# Reading a nanobody interface on a CbiX/SirB domain, swap by swap

The starting design was a 122-residue nanobody (VHH), seated by its CDR2 and CDR3 loops on a CbiX/SirB N-terminal domain-containing protein from a Leptospiraceae bacterium. Every structure and binding change described here was predicted by computation, and none was observed in an experiment.

Target sequence: MRSNRGFILLDHGSRRAEANAVVEAVAGEIQNRRPDLSVAWAHLEICPPDLRSVVANMAEDGKREIIVHPFMLAPGKHAARDIPGLVATLESEYPQISFRVTAPIGAHPDLATIVLDRAKV

Starting nanobody: QVQLVESGGGLVQAGGSLRLSCAASGLTFSDYVNGWFRQAPGKEREFVAAIGPAGATFYADSVKGRFTISRDNSKNTQYLQMNSLKPEDTAVYYCAASTPYRPNEGRNADYWGQGTQVTVSS

Predicted starting complex, target first:
């Protein structure tokens, strides 16, 4: 019933609820499509939950693999350096967990499809 | 001490509507992922709907377009508006709250209400 793999969408965080609602919505949609994963979101800064607390909770749940996805189109220099560094620190704190950081959304080819769909053309 | 108290259940004919309420004490709903689950006799408890701290909403496919989850932070209360009810919606409905890093889909929540019966007759 419960998944052994954690999957975390990580964005920058915002004081604006509508900005934070985006990562919440996408995490929920992924969880609907992938019941075999334990899907959560985290914010790099500004508001809870942060990545460290989400990982701590997943470790308590017995997760053995955690995948971190930077939920960003074009991460700035801080995110591009800071996220791998933060995950490396968590790897040393949780040696029982295998971590992987994916590429961010970036210029993924499906984005053109999404843009055209939003434009209804 | 955390309490989640459901109300608004009852008997309704197919095609009808009900609105469930869940009032919380001992926690602030807007800090949690709030949700509804249901359990019919002889079946496993299943996810119905959830609303996150930032207001994103999630629905099981079987209820999309018919049910709407909402939250009133000033009353520390969440609601489930159920429209176009079908006999297969008959179940005990449970209010739930989970920490914000654990969406409720397919998982146990941290806190549960005692449940309210919804019966949909044909």
């Amino acid at each position: 019933m419960r998944s052994n793999r954690g999957f975390i969408l990580l964005d920058h965080g915002s004081r604006r609820a509508e900005a934070n609602a985006v990562v919440e919505a996408v995490a929920g949609e992924i969880q609907n499509r992938r019941p075999d994963l334990s899907v959560a979101w985290a914010h790099l800064e500004i508001c809870p939950p942060d990545l460290r607390s989400v990982v701590a909770n997943m470790a308590e749940d017995g997760k053995r693999e955690i995948i971190v996805h930077p939920f960003m189109l074009a991460p700035g220099k801080h995110a591009a350096r800071d996220i791998p560094g933060l995950v490396a620190t968590l790897e040393s704190e949780y040696p029982q967990i295998s971590f992987r950081v994916t590429a961010p959304i970036g210029a993924h080819p499906d984005l053109a499809t999404i843009v055209l769909d939003r434009a209804k053309v | 001490q955390v309490q989640l108290v459901e109300s608004g259940g009852g008997l309704v004919q197919a095609g009808g509507s009900l609105r469930l309420s869940c009032a919380a004490s001992g926690l602030t709903f807007s800090d949690y992922v709030n949700g509804w689950f249901r359990q019919a006799p002889g079946k496993e408890r299943e996810f119905v709907a959830a609303i996150g701290p930032a207001g994103a909403t999630f629905y099981a496919d079987s209820v999309k377009g018919r049910f709407t989850i909402s939250r009133d932070n000033s009353k520390n209360t969440q609601y489930l508006q159920m429209n176009s009810l079908k006999p297969e919606d008959t179940a005990v409905y449970y209010c739930a709250a989970s920490t914000p890093y654990r969406p409720n889909e397919g998982r146990n929540a941290d806190y549960w209400g005692q449940g309210t019966q919804v019966t949909v007759s044909s």

Residues are numbered sequentially along each chain, without an antibody numbering scheme.

CDR2 lay along a target helix. The binder's Ala54 nestled among target Ala17, Asn20, Ala21 and Glu24, and its backbone formed a hydrogen bond to that glutamate. Farther along, the binder's Ala56 and Phe58 covered the helix face from target Ala21 to Gly28. On a nearby strand, target Trp41 met the binder's Pro53 and Pro103.

CDR3 also reached a target loop and another helix. The binder's Pro100 and Tyr101 rested on target Pro49, and its Arg102 engaged target Asn57 and Asp61. Binder Glu105 touched target Gln31, while binder Arg107 hydrogen-bonded to target Ser38, close to the like charges of target Arg2 and Lys63.

## CDR1 and CDR2 beside the target's tryptophan and helix

The first mutant, Val33Lys in CDR1, was flagged for a predicted loss of affinity. The valine had only grazed target Trp41, and with lysine the nanobody could not be placed reliably on the target. A long, charged side chain may have been hard to accommodate beside the largely nonpolar indole ring. The starting design remained the running best.

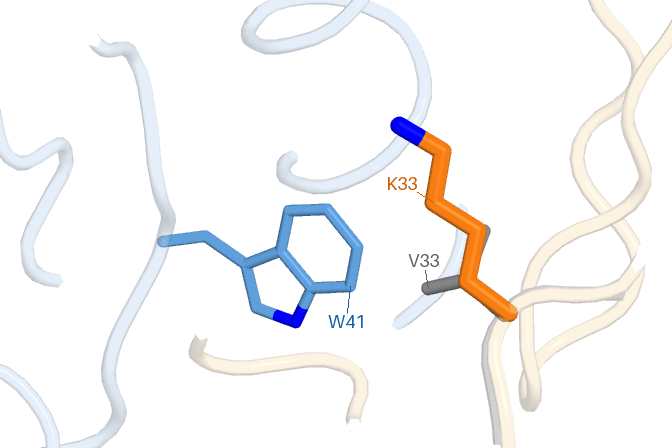
Val33Lys is shown beside target Trp41, with the old side chain in gray, the new one in orange and the target in blue. Only one of the repeated predictions is pictured each time, with dashes for its possible hydrogen bonds; some don't hold up in repeat predictions, and the text doesn't count them.

For Ala56Leu in CDR2, the computed affinity went down. The alanine's methyl group had fitted against target Ala21, Glu24 and Ala25, whereas the leucine mutant had no dependable binding geometry. Leucine offers more hydrophobic surface, but a loop lying this close to a helix probably lacked the room to use it. The swap was dropped.

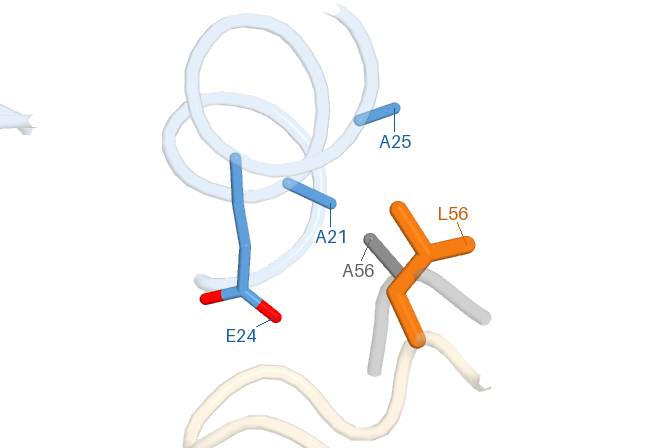
Ala56Leu is shown with target Ala21, Glu24 and Ala25.

## Contacts across the target's helices and strand

When introduced into CDR3, Arg102Ser had essentially no effect on predicted binding. Arginine had made a hydrogen bond to target Asn57 and a salt bridge to target Asp61, and serine gave these up to sit against target Ala40. Meanwhile, binder Pro100 and Tyr101 gained backbone hydrogen bonds to target Trp41, and Tyr101 also met target Ala40. The new strand contacts may have offset the lost helix contacts. The running best kept its arginine.

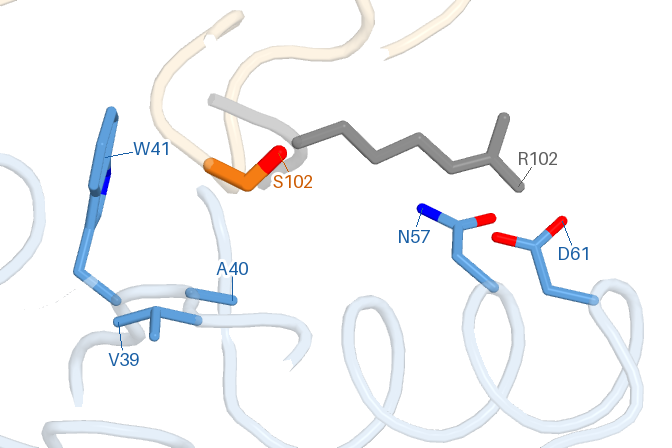
Arg102Ser is shown with target Val39, Ala40, Trp41, Asn57 and Asp61.

A mutant combining Val33Ile, Phe58His and Thr99Ser registered as about neutral for modelled affinity. Isoleucine made fuller contact with target Trp41, and binder position 99 had no steady partner before or after. Phenylalanine had covered target Glu24, Ala25 and Gly28, but histidine lay against target Glu29 in a shifted pose.

That shift brought binder Tyr101 onto target Ser53 and paired binder Arg102 with target Glu60. It also put binder Glu105 near the like charge of target Asp61. Gains and penalties may have cancelled, and the combination was not kept.

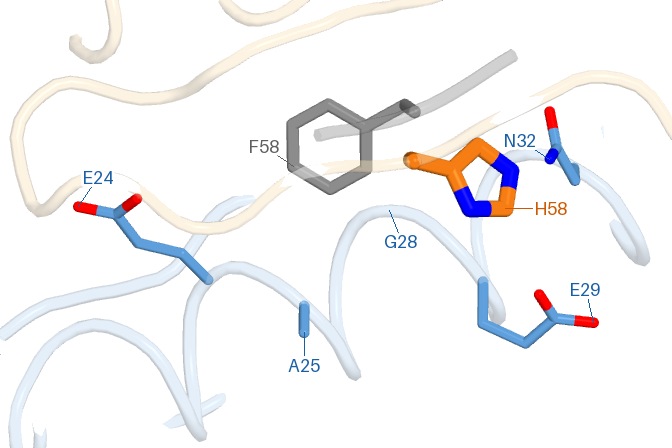
Phe58His is shown with target Glu24, Ala25, Gly28, Glu29 and Asn32.

With Glu105Phe in CDR3, predicted affinity rose sharply. Glutamate had touched only target Gln31, while phenylalanine spanned target Ala27, Gly28, Gln31 and Trp41. Alanine and glycine leave a shallow surface on a helix, and with a tryptophan alongside, this patch probably suited an aromatic ring much better than a carboxylate that prefers water.

Elsewhere, binder Tyr101 traded target Val54 for Ser53, and binder Arg107 gained a hydrogen bond to the backbone of target Leu37. This mutant became the running best.

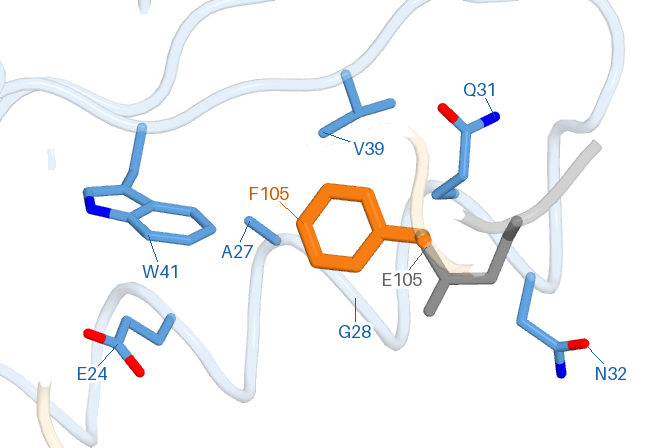
Glu105Phe is shown with target residues including Ala27, Gly28, Gln31 and Trp41.

Added alone to that design, Val33Ile left expected binding about where it was. Valine already leaned on target Trp41 in this background, and isoleucine did the same, while binder Arg107 lost its bond to target Leu37. The extra carbon apparently offered little, so the running best stood.

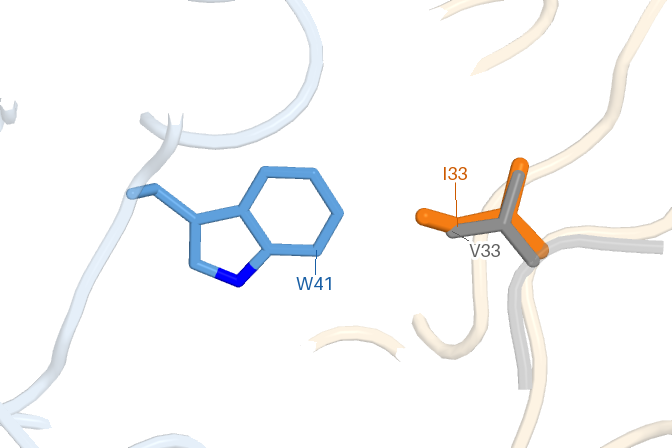
Val33Ile is shown next to target Trp41.

Phe105Lys drew a flag for a large predicted loss of affinity. The ring that had linked target Ala27, Gly28 and Gln31 to Trp41 was gone, and no trustworthy pose emerged. Both a negative and a positive side chain had now fared far worse than phenylalanine, which suggested that the patch rewarded nonpolar surface over either charge. Phenylalanine stayed.

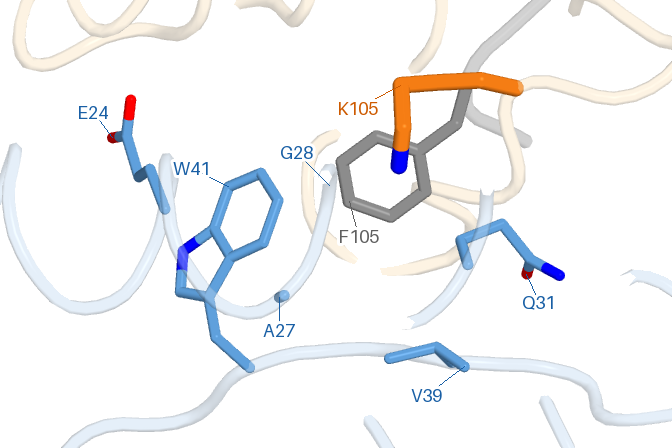
Phe105Lys is shown with target Glu24, Ala27, Gly28, Gln31, Val39 and Trp41.

## The CDR2 turn against the helix

Computed affinity fell steeply with Ala54Leu. Alanine had fitted among target Ala17, Asn20, Ala21 and Glu24 while its backbone bonded to Glu24. The leucine mutant's placement was too uncertain for contacts to be read, but a plausible explanation was that the bigger side chain held the turn away from the helix.

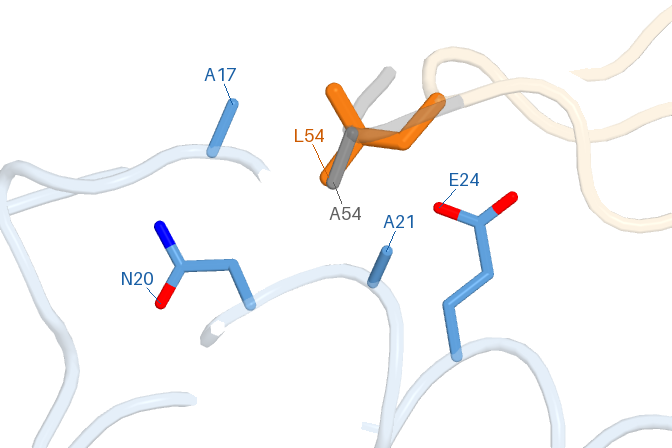
Ala54Leu is shown with target Ala17, Asn20, Ala21 and Glu24.

Made in the same running best, Ala54Pro severely impaired modelled binding. No reliable arrangement replaced the alanine's helix contacts. Proline is compact, but its ring adds bulk beside the backbone, restricts the turn and removes the amide hydrogen. Any of these could have disrupted the close, hydrogen-bonded approach to target Glu24.

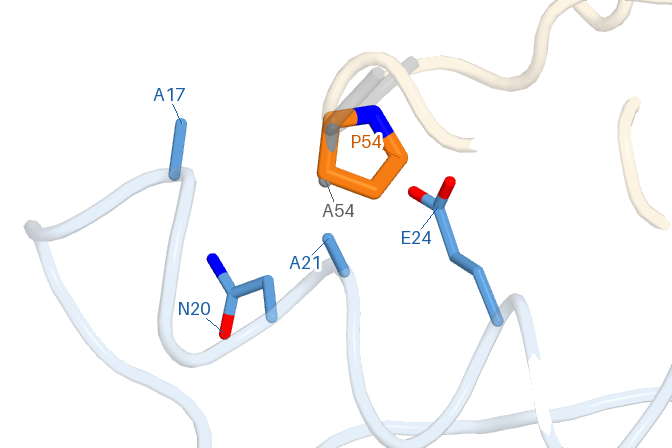
Ala54Pro is laid onto the earlier design's pose, with target Ala17, Asn20, Ala21 and Glu24.

The prediction for Ala54Tyr signalled a large affinity loss. Where alanine had sat snugly on the helix, tyrosine left the complex without a well-defined pose. An aromatic ring had suited binder position 105, but this site seemed to have no space for one. The running best retained Ala54.

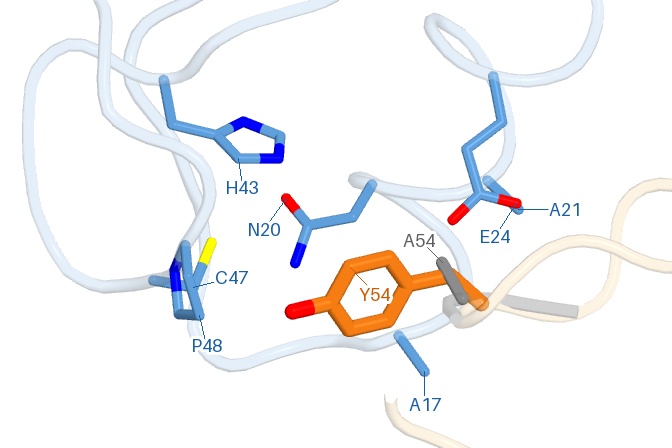
Ala54Tyr is shown with target Ala17, Asn20, Ala21, Glu24, His43, Cys47 and Pro48.

## The middle of CDR3

Arg102Tyr moved predicted affinity down. In the running best, arginine had hydrogen-bonded to target Asn57. Tyrosine instead lay against target Ser38, Val39, Ala40 and Met58 and bonded to target Asp61.

The pose also shifted. Binder Pro103 moved from target Ala40 to Ala27 and Gly28, binder Phe58 lost target Ala25, and binder Pro100 lost target Pro49. The new local contacts may have cost too much elsewhere, and the swap was discarded.

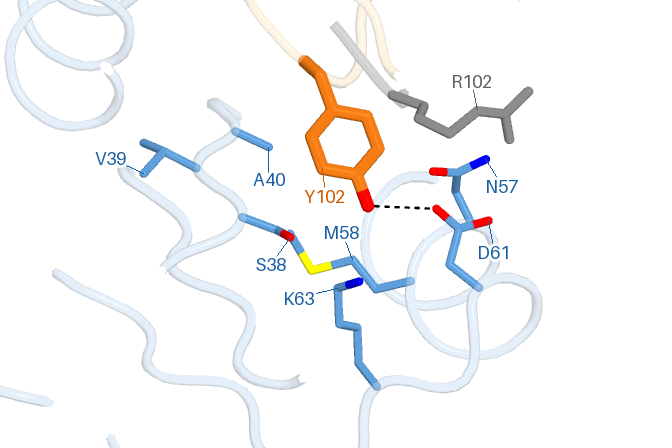
Arg102Tyr is shown with target Ser38, Val39, Ala40, Asn57, Met58, Asp61 and Lys63.

Introduced together, Val33Ile, Thr99Ser and Gly106Tyr improved predicted binding. Glycine had made no steady contact, whereas tyrosine lay along target Gly28, Gln31 and Asn32 and hydrogen-bonded to the Gly28 backbone. Binder position 33 stayed on target Trp41, and position 99 still had no regular partner. Binder Phe105 gave up target Gly28 and Gln31, and binder Arg107 lost its bond to target Leu37.

Wider coverage of the helix was a tempting explanation, especially as Val33Ile alone had been neutral. However, no mutant isolated Gly106Tyr, so the credit belonged to the set. All three swaps entered the new running best.

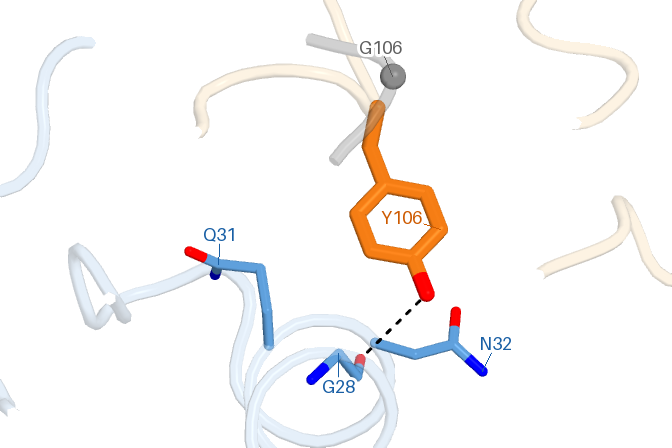
Gly106Tyr is shown with target Gly28, Gln31 and Asn32.

Arg102Val was flagged for a steep drop in computed affinity. By this stage arginine only brushed target Asn57, while valine sat against both target Asn57 and Asp61, so the contacts did not explain the result. Charge alone was a doubtful answer too, since serine had been tolerated in the starting design. Arginine was kept.

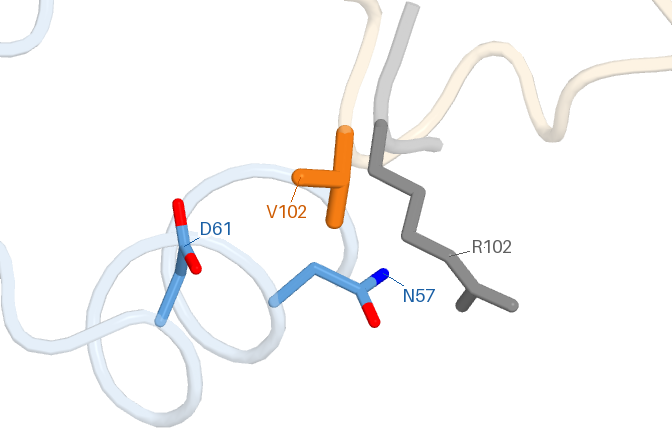
Arg102Val is shown with target Asn57 and Asp61.

## The CDR2 turn and the length of CDR3

For Ala54Met, expected affinity was far below that of the running best. Alanine had still held its place among target Ala17, Asn20, Ala21 and Glu24, and the methionine mutant could not be positioned with confidence. Even a flexible, unbranched side chain appeared too large here, and the swap was set aside.

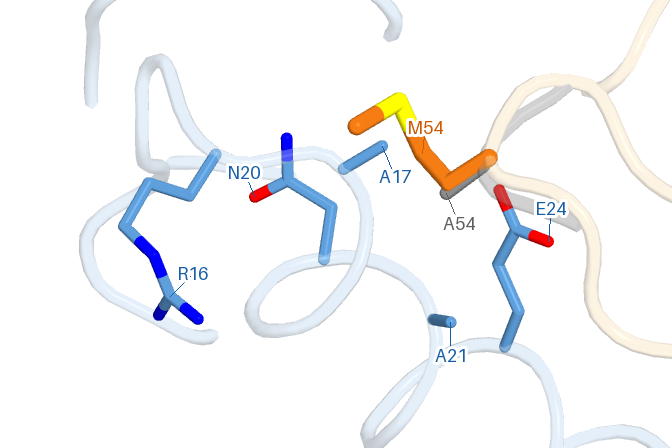
Ala54Met is laid onto the earlier design's pose, with target Arg16, Ala17, Asn20, Ala21 and Glu24.

Placed late in CDR3, Ala109Tyr greatly strengthened modelled binding. Neither residue made steady contact with the target, and the differences appeared elsewhere. Binder Pro100 gained contact with target Trp41, binder Arg102 formed salt bridges with target Glu60 and Asp61, and binder Phe58 lost target Glu24. The tyrosine may have supported a favorable CDR3 shape, although the contacts did not reveal how. This mutant became the running best.

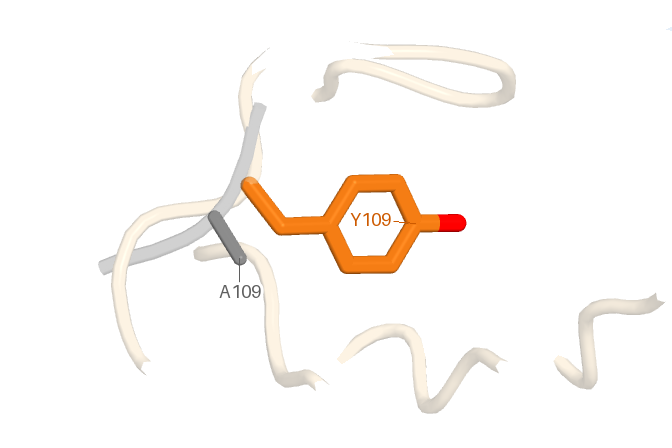
Ala109Tyr is shown with no target residue near enough to be drawn.

The combination of Phe58Arg, Pro103Ile and Tyr106Thr was marked by a large predicted loss of affinity. Phenylalanine had covered target Ala25 and Gly28, proline had rested on target Ala40 and Trp41, and tyrosine had engaged target Gly28, Gln31 and Asn32. The mutant yielded no credible pose. Lost aromatic packing or an altered loop shape could have contributed, but no single swap could be blamed, and none was kept.

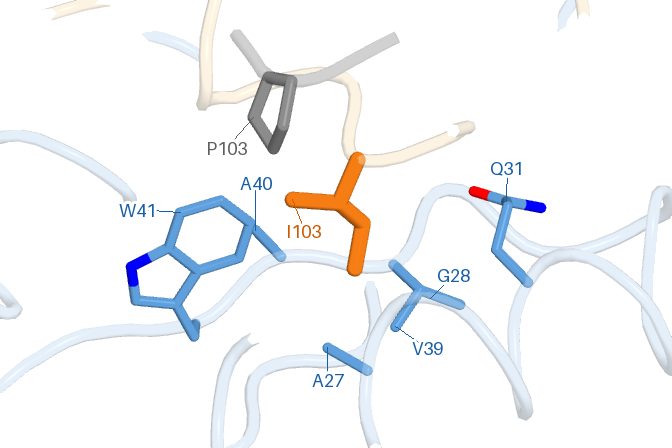
Pro103Ile is shown with target Ala27, Gly28, Gln31, Val39, Ala40 and Trp41.

## The interface as a whole

The best design overall carried Val33Ile, Thr99Ser, Glu105Phe, Gly106Tyr and Ala109Tyr. It had a confidently modelled interface and was predicted to bind far better than the starting nanobody.

Final sequence: QVQLVESGGGLVQAGGSLRLSCAASGLTFSDYINGWFRQAPGKEREFVAAIGPAGATFYADSVKGRFTISRDNSKNTQYLQMNSLKPEDTAVYYCAASSPYRPNFYRNYDYWGQGTQVTVSS

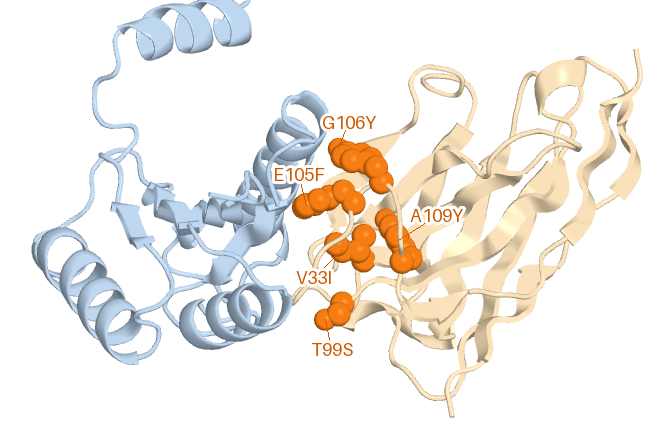
The whole final complex is shown with the target in pale blue, the binder in pale orange and the side chains that differ from the start as orange spheres.

The predictions favored a binder with small side chains where CDR2 met the helix around target Ala21 and Glu24. Alanine was preferred to every replacement tried at binder position 54, and to leucine at position 56. Farther along that helix they favored aromatic coverage. In the final complex, binder Phe105 spanned target Ala27, Gly28, Gln31 and Trp41, with binder Phe58 and Tyr106 also gathered around target Gly28, although their separate contributions were not established.

Target Trp41 was surrounded by the binder's nonpolar Ile33, Pro53, Pro100 and Pro103, and valine served about as well at position 33. Toward the other helix, binder Tyr101 rested on target Pro49 and Ser53, and binder Arg102, which no replacement bettered, complemented target Asn57, Glu60 and Asp61. Tyrosine was strongly favored at binder position 109 despite lying outside the direct interface.

The predictions argued against bulk or proline at binder position 54, leucine at 56, lysine at 33, either charge at 105, and tyrosine or valine at 102. Overall, they favored keeping CDR2 close to the helix, with an aromatic ring filling the patch between that helix and target Trp41.